Mutations in an antibody Fv modelled against a Chloroflexota transposase

The only proline in the target lay in a short, acidic loop between two helices, and this loop and its flanking helices formed the site. The target was a transposase from Chloroflexota, possibly a single domain of it, and the binder was an antibody Fv.

Target sequence: MQTVADYWVEQGIEQGIEQGIEQGIEQGIAQGLQETVLDILSVRFDDVPLEIEEAVVAVDDVDRLRYLRRQAVLAVELDEFASLLMKE

Starting binder: VH: EVQLVESGGGVVQPGGSLRLSCVASGFTFSNYSMNWVRQAPGKGLEWVAFVKYNIDIKYYAESVRGRFTISRDDSKNTVFLQMDSLRPEDTAIYYCAKDSRPGGEVRPYNYFDHWGQGTLVTVSS VL: QSALTQPASVSGSPGQSITISCTGTSSFDIDRRGISWYRQHPGEAPKAIIFDVNKRPSGISNRFSGSKFGNTASLTISGLQAEDEADYYCAAPVSRHTALFGGGTKVTVL

The two are predicted to dock like this:
């Protein structure tokens, strides 16, 4: 026999699993975008200084990373990209 | 068990060419970057070249830039080192070395978690 | 000259502890870099014994430990044994793709 308390516990577990899956997907997207940004910089500008690499990896906001991905393509020089990266 | 087996070493004259191969097994080769590291007789280790997994990103030590080409064939689990314009100072044992990082790992540390037995290249007249 | 400086040799008696240093330069500071250490017995390939400053790969004795303070990393071998006689190399990343080795240290067990 399922009680009302059993029902609310099951709803909390389902919410917890769903939130965990959503957070995992967002982290995976962020890590993929971080790698993509760094790969674009490496292809365009050769070796990227560790300071810039660390700063890119420290960005975990997906929208910010999508912006930086576009700027990695558009920036004329690495210093221009680095200035945009450090603005926040 | 991770195994890396180098081949293609030999004796060559200065100005000559040689192609090294490293066949990998025991891991998902296409998910790991690969390196060549050399050691001249009685000397220390020198990193030579890097090829990234999944994308054509390659790096070379300044001492070999423009003369050596690293490449990989993921369908054969093999990394290559094409060595052109060889000089006596290129004489060394050449090791194939695996990057410890699986695909998606972006942290800047790097260590070589597995090494082959090496193949000897001798450049002399 | 490597940008990572190691002593050319270090010696110790069985059962003692020894420490091998690895020091960067002003232009290649290792304070914020991961450090790895490799052991090479004569005629053999190098083998990783320490990574990320102080972590041991599986199968490596806890007699090997690593540390870093400022621009100097250290490998400590406690309870020195005959099989520890080998060459030891530190390495640091230049970038996320490239690395630099120290000049190497010959360890002799007296």
């Amino acid at each position: 026999m399922q009680t009302v308390a059993d029902y609310w516990v099951e709803q909390g577990i389902e919410q917890g699993i769903e939130q965990g899956i959503e957070q995992g997907i967002e982290q995976g997207i962020a890590q993929g975008l971080q790698e993509t940004v760094l790969d674009i910089l490496s292809v365009r500008f050769d070796d990227v200084p560790l300071e810039i690499e660390e700063a890119v990896v420290a960005v975990d906001d997906v929208d910010r990373l999508r912006y930086l991905r576009r700027q990695a393509v558009l920036a004329v020089e690495l210093d221009e990209f680095a200035s945009l990266l450090m603005k926040e | 068990e991770v195994q890396l087996v180098e081949s293609g070493g030999g004796v060559v004259q200065p100005g000559g060419s040689l192609r090294l191969s490293c066949v990998a097994s025991g891991f998902t080769f296409s998910n790991y970057s690969m390196n060549w590291v050399r050691q001249a007789p009685g000397k220390g280790l020198e990193w030579v070249a890097f090829v990234k997994y999944n994308i054509d990103i390659k790096y070379y030590a300044e001492s070999v830039r423009g003369r050596f080409t690293i490449s990989r064939d993921d369908s054969k689990n093999t990394v290559f080192l094409q060595m052109d314009s060889l000089r006596p100072e290129d004489t060394a044992i050449y090791y194939c070395a695996k990057d410890s990082r699986p695909g998606g790992e972006v942290r800047p540390y790097n260590y070589f978690d597995h090494w082959g037995q090496g193949t000897l290249v001798t450049v002399s007249s | 000259q490597s940008a990572l400086t190691q002593p050319a040799s270090v010696s110790g008696s069985p059962g003692q502890s020894i420490t091998i240093s690895c020091t960067g330069t002003s232009s290649f500071d290792i304070d914020r870099r991961g450090i790895s250490w490799y052991r090479q017995h004569p005629g053999e390939a190098p083998k990783a014994i320490i990574f990320d400053v102080n972590k041991r790969p599986s199968g490596i004795s806890n007699r090997f430990s690593g540390s870093k303070f400022g621009n100097t990393a250290s490998l400590t071998i406690s309870g020195l044994q005959a099989e520890d006689e080998a060459d030891y190399y530190c390495a640091a990343p230049v970038s996320r793709h490239t690395a630099l080795f120290g000049g190497g240290t010959k360890v002799t067990v007296l």

All structures and outcomes were computed, and none was confirmed by experiment. Binder residues are marked HC (heavy chain) or LC (light chain), with sequential numbering along each chain; unmarked residues belong to the target. Each trial was compared with the template, the best design up to that point.

In the starting model, CDR-H2 faced Glu35, Asp39, Ser42 and Val43 on the first helix and Asp46 and Asp47 in the loop. HC Lys52 formed salt bridges with Glu35 and Asp39. CDR-H3 reached Glu35 and, on the second helix, Leu50 and Val57. CDR-L1 also met Leu50, while CDR-L3 reached both helices.

Trial 1. HC Y59R/LC H97K placed positive charges near the acidic loop. HC Tyr59 (CDR-H2) had hydrogen-bonded to Ser42 and rested against Asp46 and Asp47, while LC His97 (CDR-L3) only grazed Ser42. The variant ranked lower. No reliable pose was obtained, but the result suggested that complementary charge could not simply substitute for the rings at these positions.

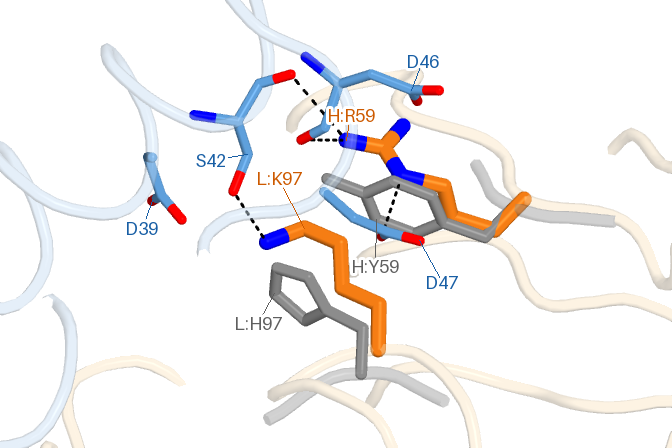
HC Y59R/LC H97K near target Asp39, Ser42, Asp46 and Asp47, with old side chains in gray, new ones in orange and target residues in blue. Throughout, dashed lines are the polar contacts of just the one model drawn; the text follows the consensus of the predictions, so the two can differ.

Trial 2. LC R33W/P93I enlarged two side chains beside Leu50, which LC Arg33 (CDR-L1) had packed against and LC Pro93 (CDR-L3) had touched lightly. Predicted affinity was lower, and the model could not place the binder with confidence. Although an exposed leucine invites hydrophobic partners, the tryptophan may have been too bulky, or the proline may have been needed to shape its loop.

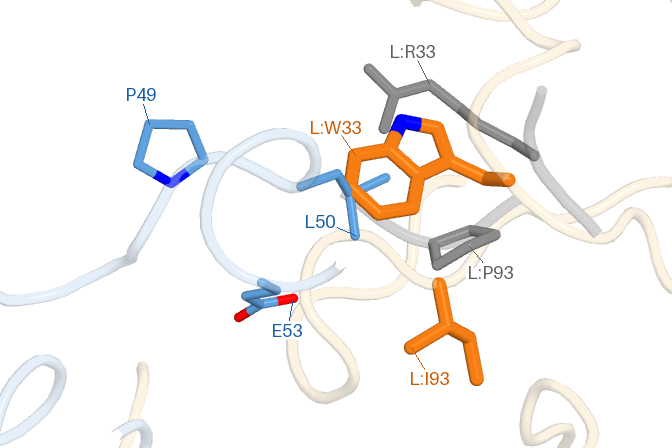
LC R33W/P93I laid onto the template's pose, with target Pro49, Leu50 and Glu53.

Trial 3. HC D56G/P108F removed a CDR-H2 aspartate with no steady target contact and replaced a CDR-H3 proline that lay against Leu50. The ranking was essentially unchanged, and the template was kept. Neither new residue engaged the target consistently, and CDR-H2 lost some packing on Asp39 and Asp46. HC Tyr109 took up contact with Leu50, perhaps compensating for the proline.

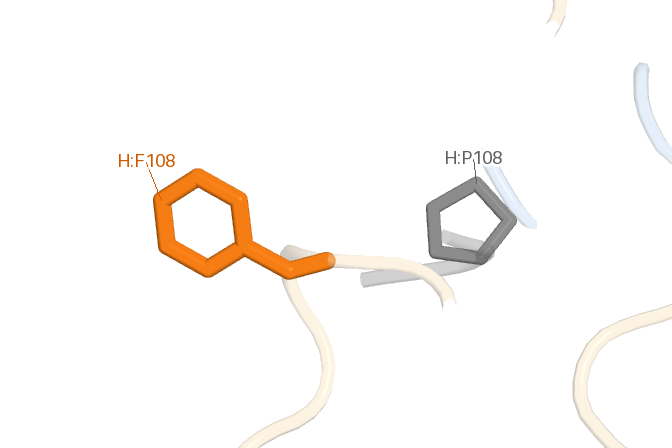
HC P108F, with the old binder laid onto the new pose and no target residue close enough to be drawn.

Trial 4. HC K52R/LC H97S altered the CDR-H2 lysine that bridged Glu35 and Asp39, along with the histidine at the edge of Ser42. The pair was inferior by the score and yielded no dependable pose. Arginine preserves the charge, but its broad guanidinium group may have fitted poorly between the acids. Loss of the histidine, shared with trial 1, was another possible cause.

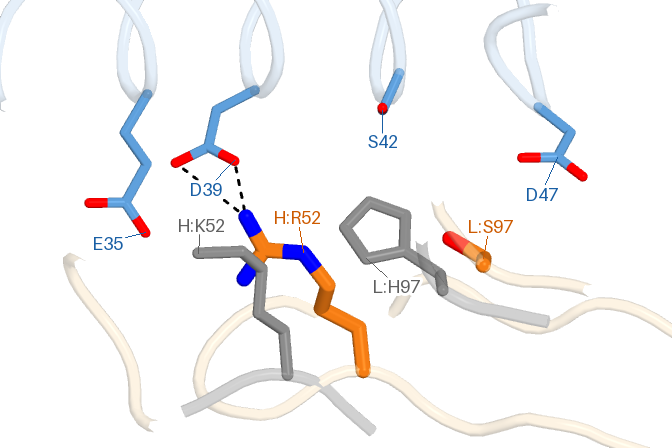
HC K52R/LC H97S with target Glu35, Asp39, Ser42 and Asp47.

Trial 5. HC E105I/V106L/Y109R changed three CDR-H3 residues. HC Val106 had packed against Glu35 and Val57, whereas HC Glu105 and HC Tyr109 had no steady partners. The variant was predicted to bind far better and became the template. HC Arg109 formed a salt bridge with Glu53, HC Leu106 extended its packing to Gln34, and HC Ile105 brushed Gln31. The backbone of HC Gly104 gained a hydrogen bond to Glu35, HC Arg107 settled against Val57 and LC Pro93 against Leu50, although LC Arg96 lost a backbone hydrogen bond to Glu53. Removing an acid and adding a base probably suited this negatively charged surface, but the contributions were not separated.

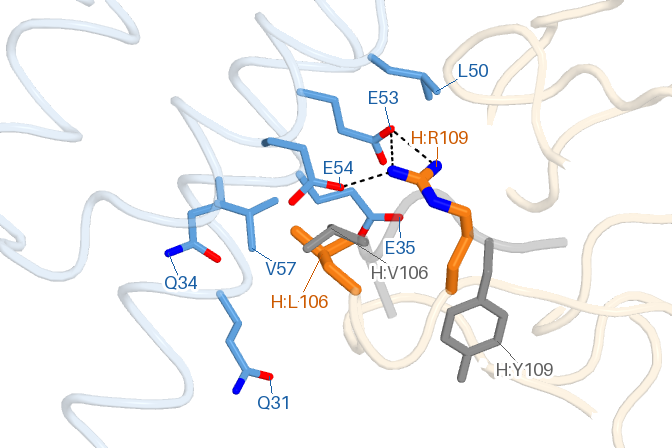
HC V106L/Y109R with target Gln31, Gln34, Glu35, Leu50, Glu53, Glu54 and Val57.

Trial 6. HC I57V/LC R33S shortened two side chains. HC Ile57 (CDR-H2) had covered Asp39, Ser42 and Val43, and LC Arg33 had lain along Leu50. The variant ranked much lower, with no trustworthy pose. Either mutation could have removed useful packing, since even the stem of an arginine offers nonpolar surface to a leucine.

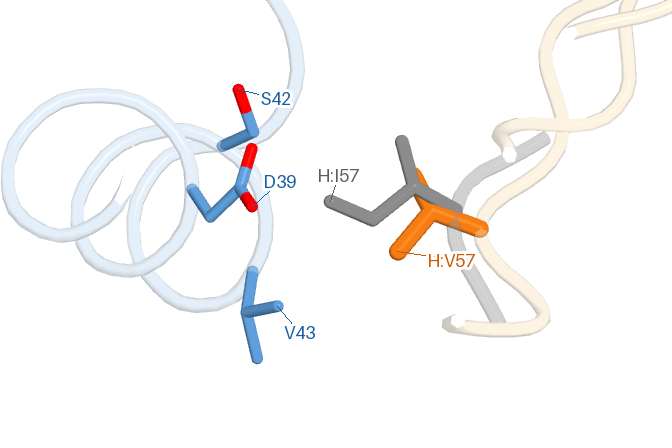
HC I57V laid onto the template's pose, with target Asp39, Ser42 and Val43.

Trial 7. HC I105E/L106I restored the original glutamate at a position that skimmed Gln31 and moved the branch point of the leucine that contacted Gln34, Glu35 and Val57. This was computed to be strongly unfavorable, and the binding mode became uncertain. Repulsion between the glutamate and the acidic target was plausible, as was a poor fit of isoleucine.

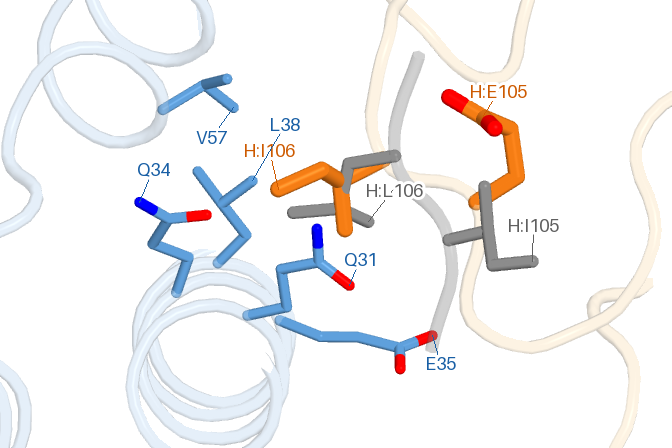
HC I105E/L106I with target Gln31, Gln34, Glu35, Leu38 and Val57.

Trial 8. HC I105E/R109Y reverted the isoleucine near Gln31 and the arginine paired with Glu53, leaving only HC Leu106 from trial 5. Predicted affinity was far lower. Neither restored residue held a steady contact. The bond from HC Gly104 to Glu35 and the CDR-H2 contacts with Ser42 disappeared, while LC Arg96 engaged Glu53 and LC Thr98 bonded to Asp47. The leucine alone therefore seemed insufficient for the earlier gain, which apparently depended on HC Ile105, HC Arg109 or both.

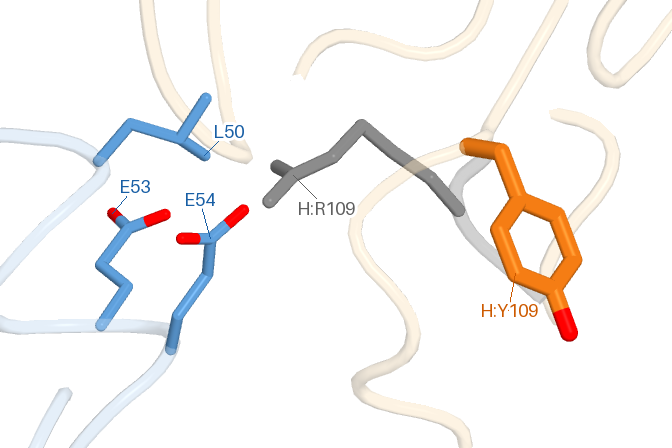
HC R109Y with target Leu50, Glu53 and Glu54.

Trial 9. HC Y53F/Y59W exchanged two CDR-H2 tyrosines for other aromatics. HC Tyr53 had packed on and hydrogen-bonded to Glu35; HC Tyr59 had bonded to Ser42 and the backbone of Asp46, against which it also packed. The variant was markedly inferior by the score. HC Phe53 still lay against Glu35, and HC Trp59 against Asp46 and Asp47, but the hydrogen bonds were gone and HC Ile57 had left Ser42. Aromatic packing apparently did not make up for the missing hydroxyls on this polar surface.

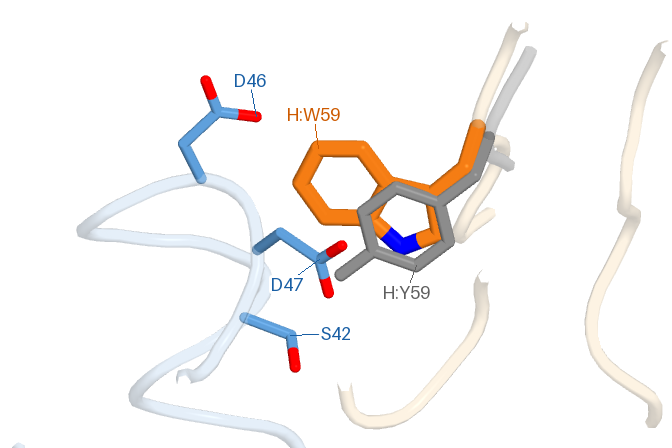
HC Y59W with target Ser42, Asp46 and Asp47.

Trial 10. HC G103R/L106V put an arginine at a CDR-H3 position that scarcely reached Glu35 and shortened the leucine resting on Gln34, Glu35 and Val57. Predicted affinity was about the same, so the template stood. HC Arg103 remained peripheral, and HC Val106 missed Gln34. HC Arg101 gained a salt bridge with Glu53 and CDR-L3 gained contacts with Asp47, but HC Lys52 lost its bridge to Glu35 and HC Ile57 lost packing. These shifts may have cancelled. Valine was tolerated in this combination, again suggesting that the leucine was not the main source of the gain in trial 5.

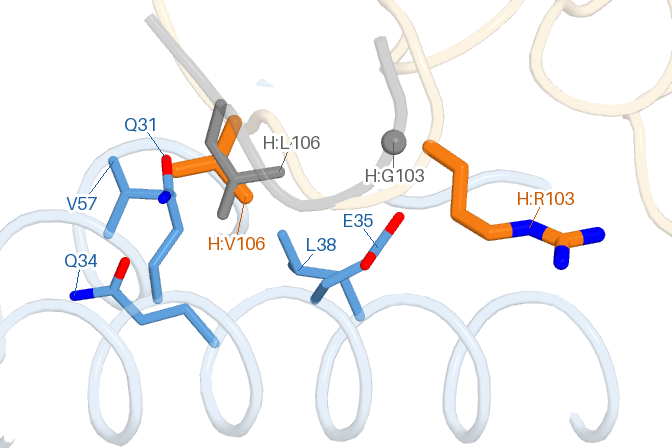
HC G103R/L106V with target Gln31, Gln34, Glu35, Leu38 and Val57.

Trial 11. HC Y53R/Y59F/LC P93Y replaced the tyrosine bonded to Glu35, the tyrosine bonded to Ser42 and the Asp46 backbone, and the proline against Leu50. The combination was predicted to bind much worse, and no convincing pose emerged. Both hydroxyls were again absent, although crowding or reshaping of CDR-L3 by the new tyrosine could also have contributed.

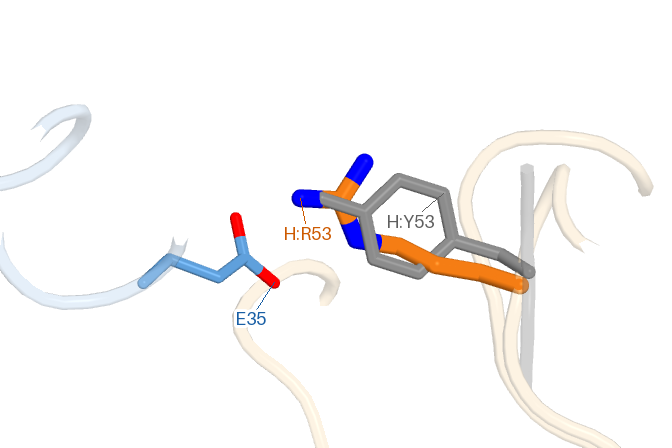
HC Y53R laid onto the template's pose, with target Glu35.

Trial 12. LC S95K/R96M changed adjacent CDR-L3 residues. LC Ser95 had hydrogen-bonded to Asp47. LC Arg96 had packed among Leu38, Asp39, Val48 and Glu53, formed a salt bridge with Asp39, and bonded to Ser42 and the backbones of Leu38 and Val48. The variant ranked higher and was adopted as the template. LC Met96 gave up the polar side-chain contacts but kept the packing on Leu38, Val48 and Glu53 and the backbone bond with Val48. LC Lys95 lay along Asp47, Val48 and Pro49. LC His97 engaged Asp47 and HC Ile55 met Asp39, while HC Tyr59 lost its hydrogen bonds to Ser42 and Asp46. Methionine probably suited the partly hydrophobic groove between the helices, with lysine keeping a positive charge near the loop.

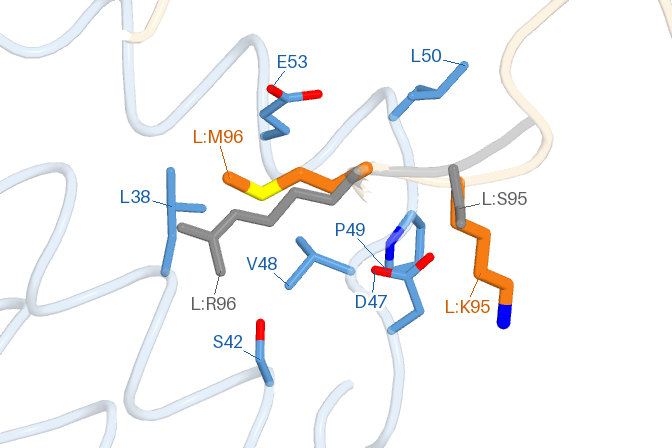
LC S95K/R96M with target Leu38, Ser42, Asp47, Val48, Pro49, Leu50 and Glu53.

Trial 13. HC Y59N/G104N put asparagines in place of the tyrosine lying on Asp46 and Asp47 and the glycine whose backbone bonded to Glu35. The outcome was computed to be highly unfavorable, leaving the pose unresolved. Asparagine could not offer the broad face of a ring, and a side chain at HC position 104 may have disturbed the close backbone approach to Glu35.

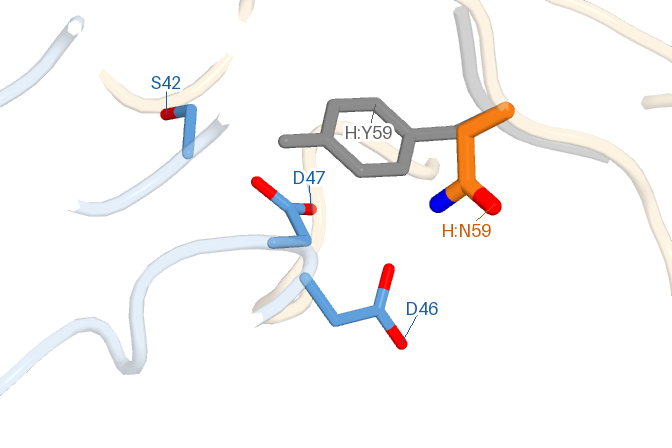
HC Y59N laid onto the template's pose, with target Ser42, Asp46 and Asp47.

Trial 14. HC G103P/LC I35V altered the glycine at the fringe of Glu35 and a CDR-L1 isoleucine with no steady target contact. The pair was superior by the score and became the template. HC Pro103 stayed marginal and LC Val35 remained off the interface; LC Arg32 gained packing on Glu51, and HC Arg109 lost a salt bridge with Glu54. These contacts did not explain the gain. Proline may have stiffened CDR-H3 in a useful shape, but it was not tested alone.

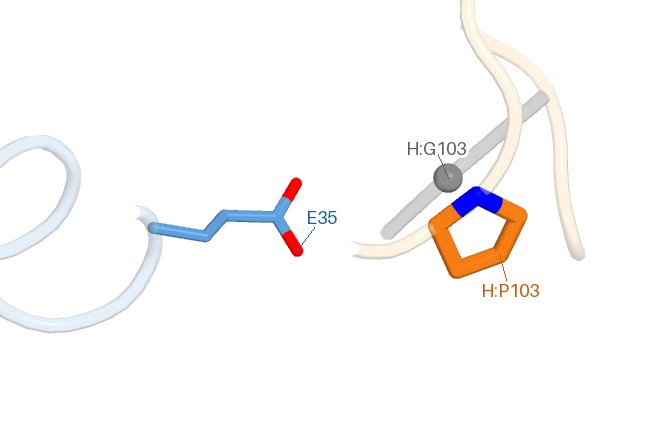
HC G103P with target Glu35.

Trial 15. HC Y53F/R101P/P103M removed the hydroxyl bonded to Glu35, a CDR-H3 arginine now bridging Glu53, and the new proline near Glu35. The variant ranked far lower. HC Phe53 and HC Met103 only grazed Glu35, and HC Pro101 had no stable partner. HC Lys52 also lost its bridge to Glu35, and HC Tyr59 lost packing on Asp46 and a bond to the Asp47 backbone. Weaker polar anchoring on both helices was the likely cause.

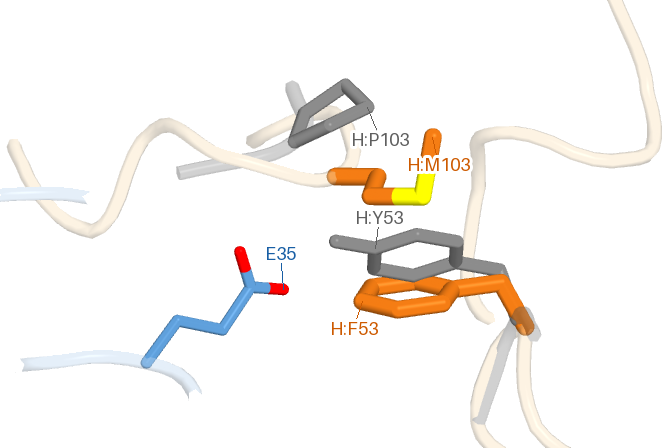
HC Y53F/P103M with target Glu35.

Trial 16. LC R33L/K95L/T98A made three positions nonpolar. LC Arg33 had packed on Leu50, LC Lys95 had spanned Asp47 to Pro49, and LC Thr98 (CDR-L3) had bonded to Asp47 through both side chain and backbone. Predicted affinity was much lower. LC Leu33 still met Leu50, but LC Leu95 reached only Asp47 and LC Ala98 kept only the backbone bond. HC Tyr59 lost its bond to the Asp47 backbone and LC Arg32 its packing on Glu51, despite added heavy-chain packing on Glu35 and Asp39. The loss of positive charge and of a hydroxyl probably mattered beside so many acids.

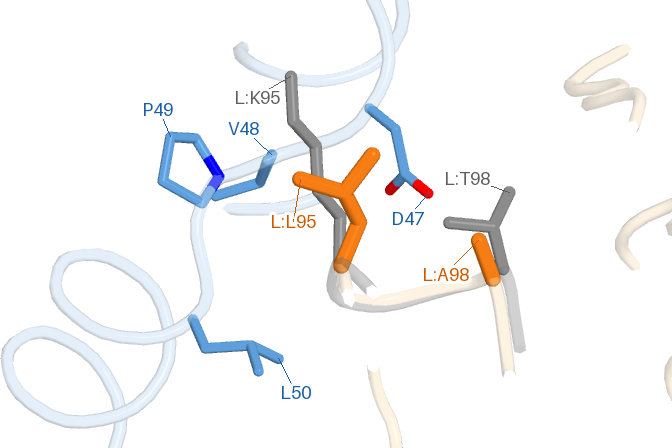
LC K95L/T98A with target Asp47, Val48, Pro49 and Leu50.

The best design was that of trial 14, carrying HC G103P/E105I/V106L/Y109R and LC I35V/S95K/R96M. It ranked far above the start and had a confidently predicted interface.

Final binder: VH: EVQLVESGGGVVQPGGSLRLSCVASGFTFSNYSMNWVRQAPGKGLEWVAFVKYNIDIKYYAESVRGRFTISRDDSKNTVFLQMDSLRPEDTAIYYCAKDSRPPGILRPRNYFDHWGQGTLVTVSS VL: QSALTQPASVSGSPGQSITISCTGTSSFDIDRRGVSWYRQHPGEAPKAIIFDVNKRPSGISNRFSGSKFGNTASLTISGLQAEDEADYYCAAPVKMHTALFGGGTKVTVL

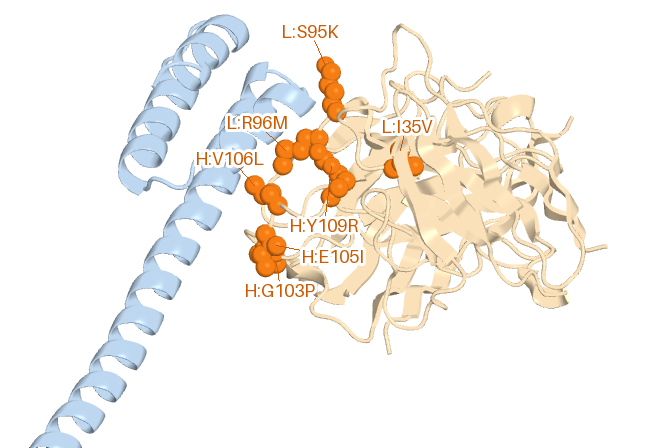
The whole final complex, with the target in pale blue, the binder in pale orange and side chains that differ from the start as orange spheres.

Overall, the predictions favored basic and hydrogen-bonding groups on the target's acids, with nonpolar packing between them. On the first helix, HC Lys52 paired with Glu35 and Asp39, the HC Tyr53 hydroxyl and HC Gly104 backbone held Glu35, and HC Ile57 covered Ser42 and Val43. On the second, HC Arg101, Arg107 and Arg109 converged on Glu53, an aliphatic residue at HC position 106 met Val57, and LC Arg32, Arg33 and Pro93 enclosed Leu50. The loop was best served by HC Tyr59, LC His97 and LC Thr98 around Asp47, the long basic chain of LC Lys95 along Pro49, and flexible, nonpolar LC Met96 against Leu38 and Val48.

Because mutations came in groups, the cautions apply to combinations. The predictions disfavored those that replaced the CDR-H2 tyrosines, returned an acid to HC position 105, put bulkier residues at LC position 93, or removed the arginines facing Glu53 and Leu50. Positive charge alone was not enough, as every variant with arginine at HC position 52, 53 or 59 ranked lower.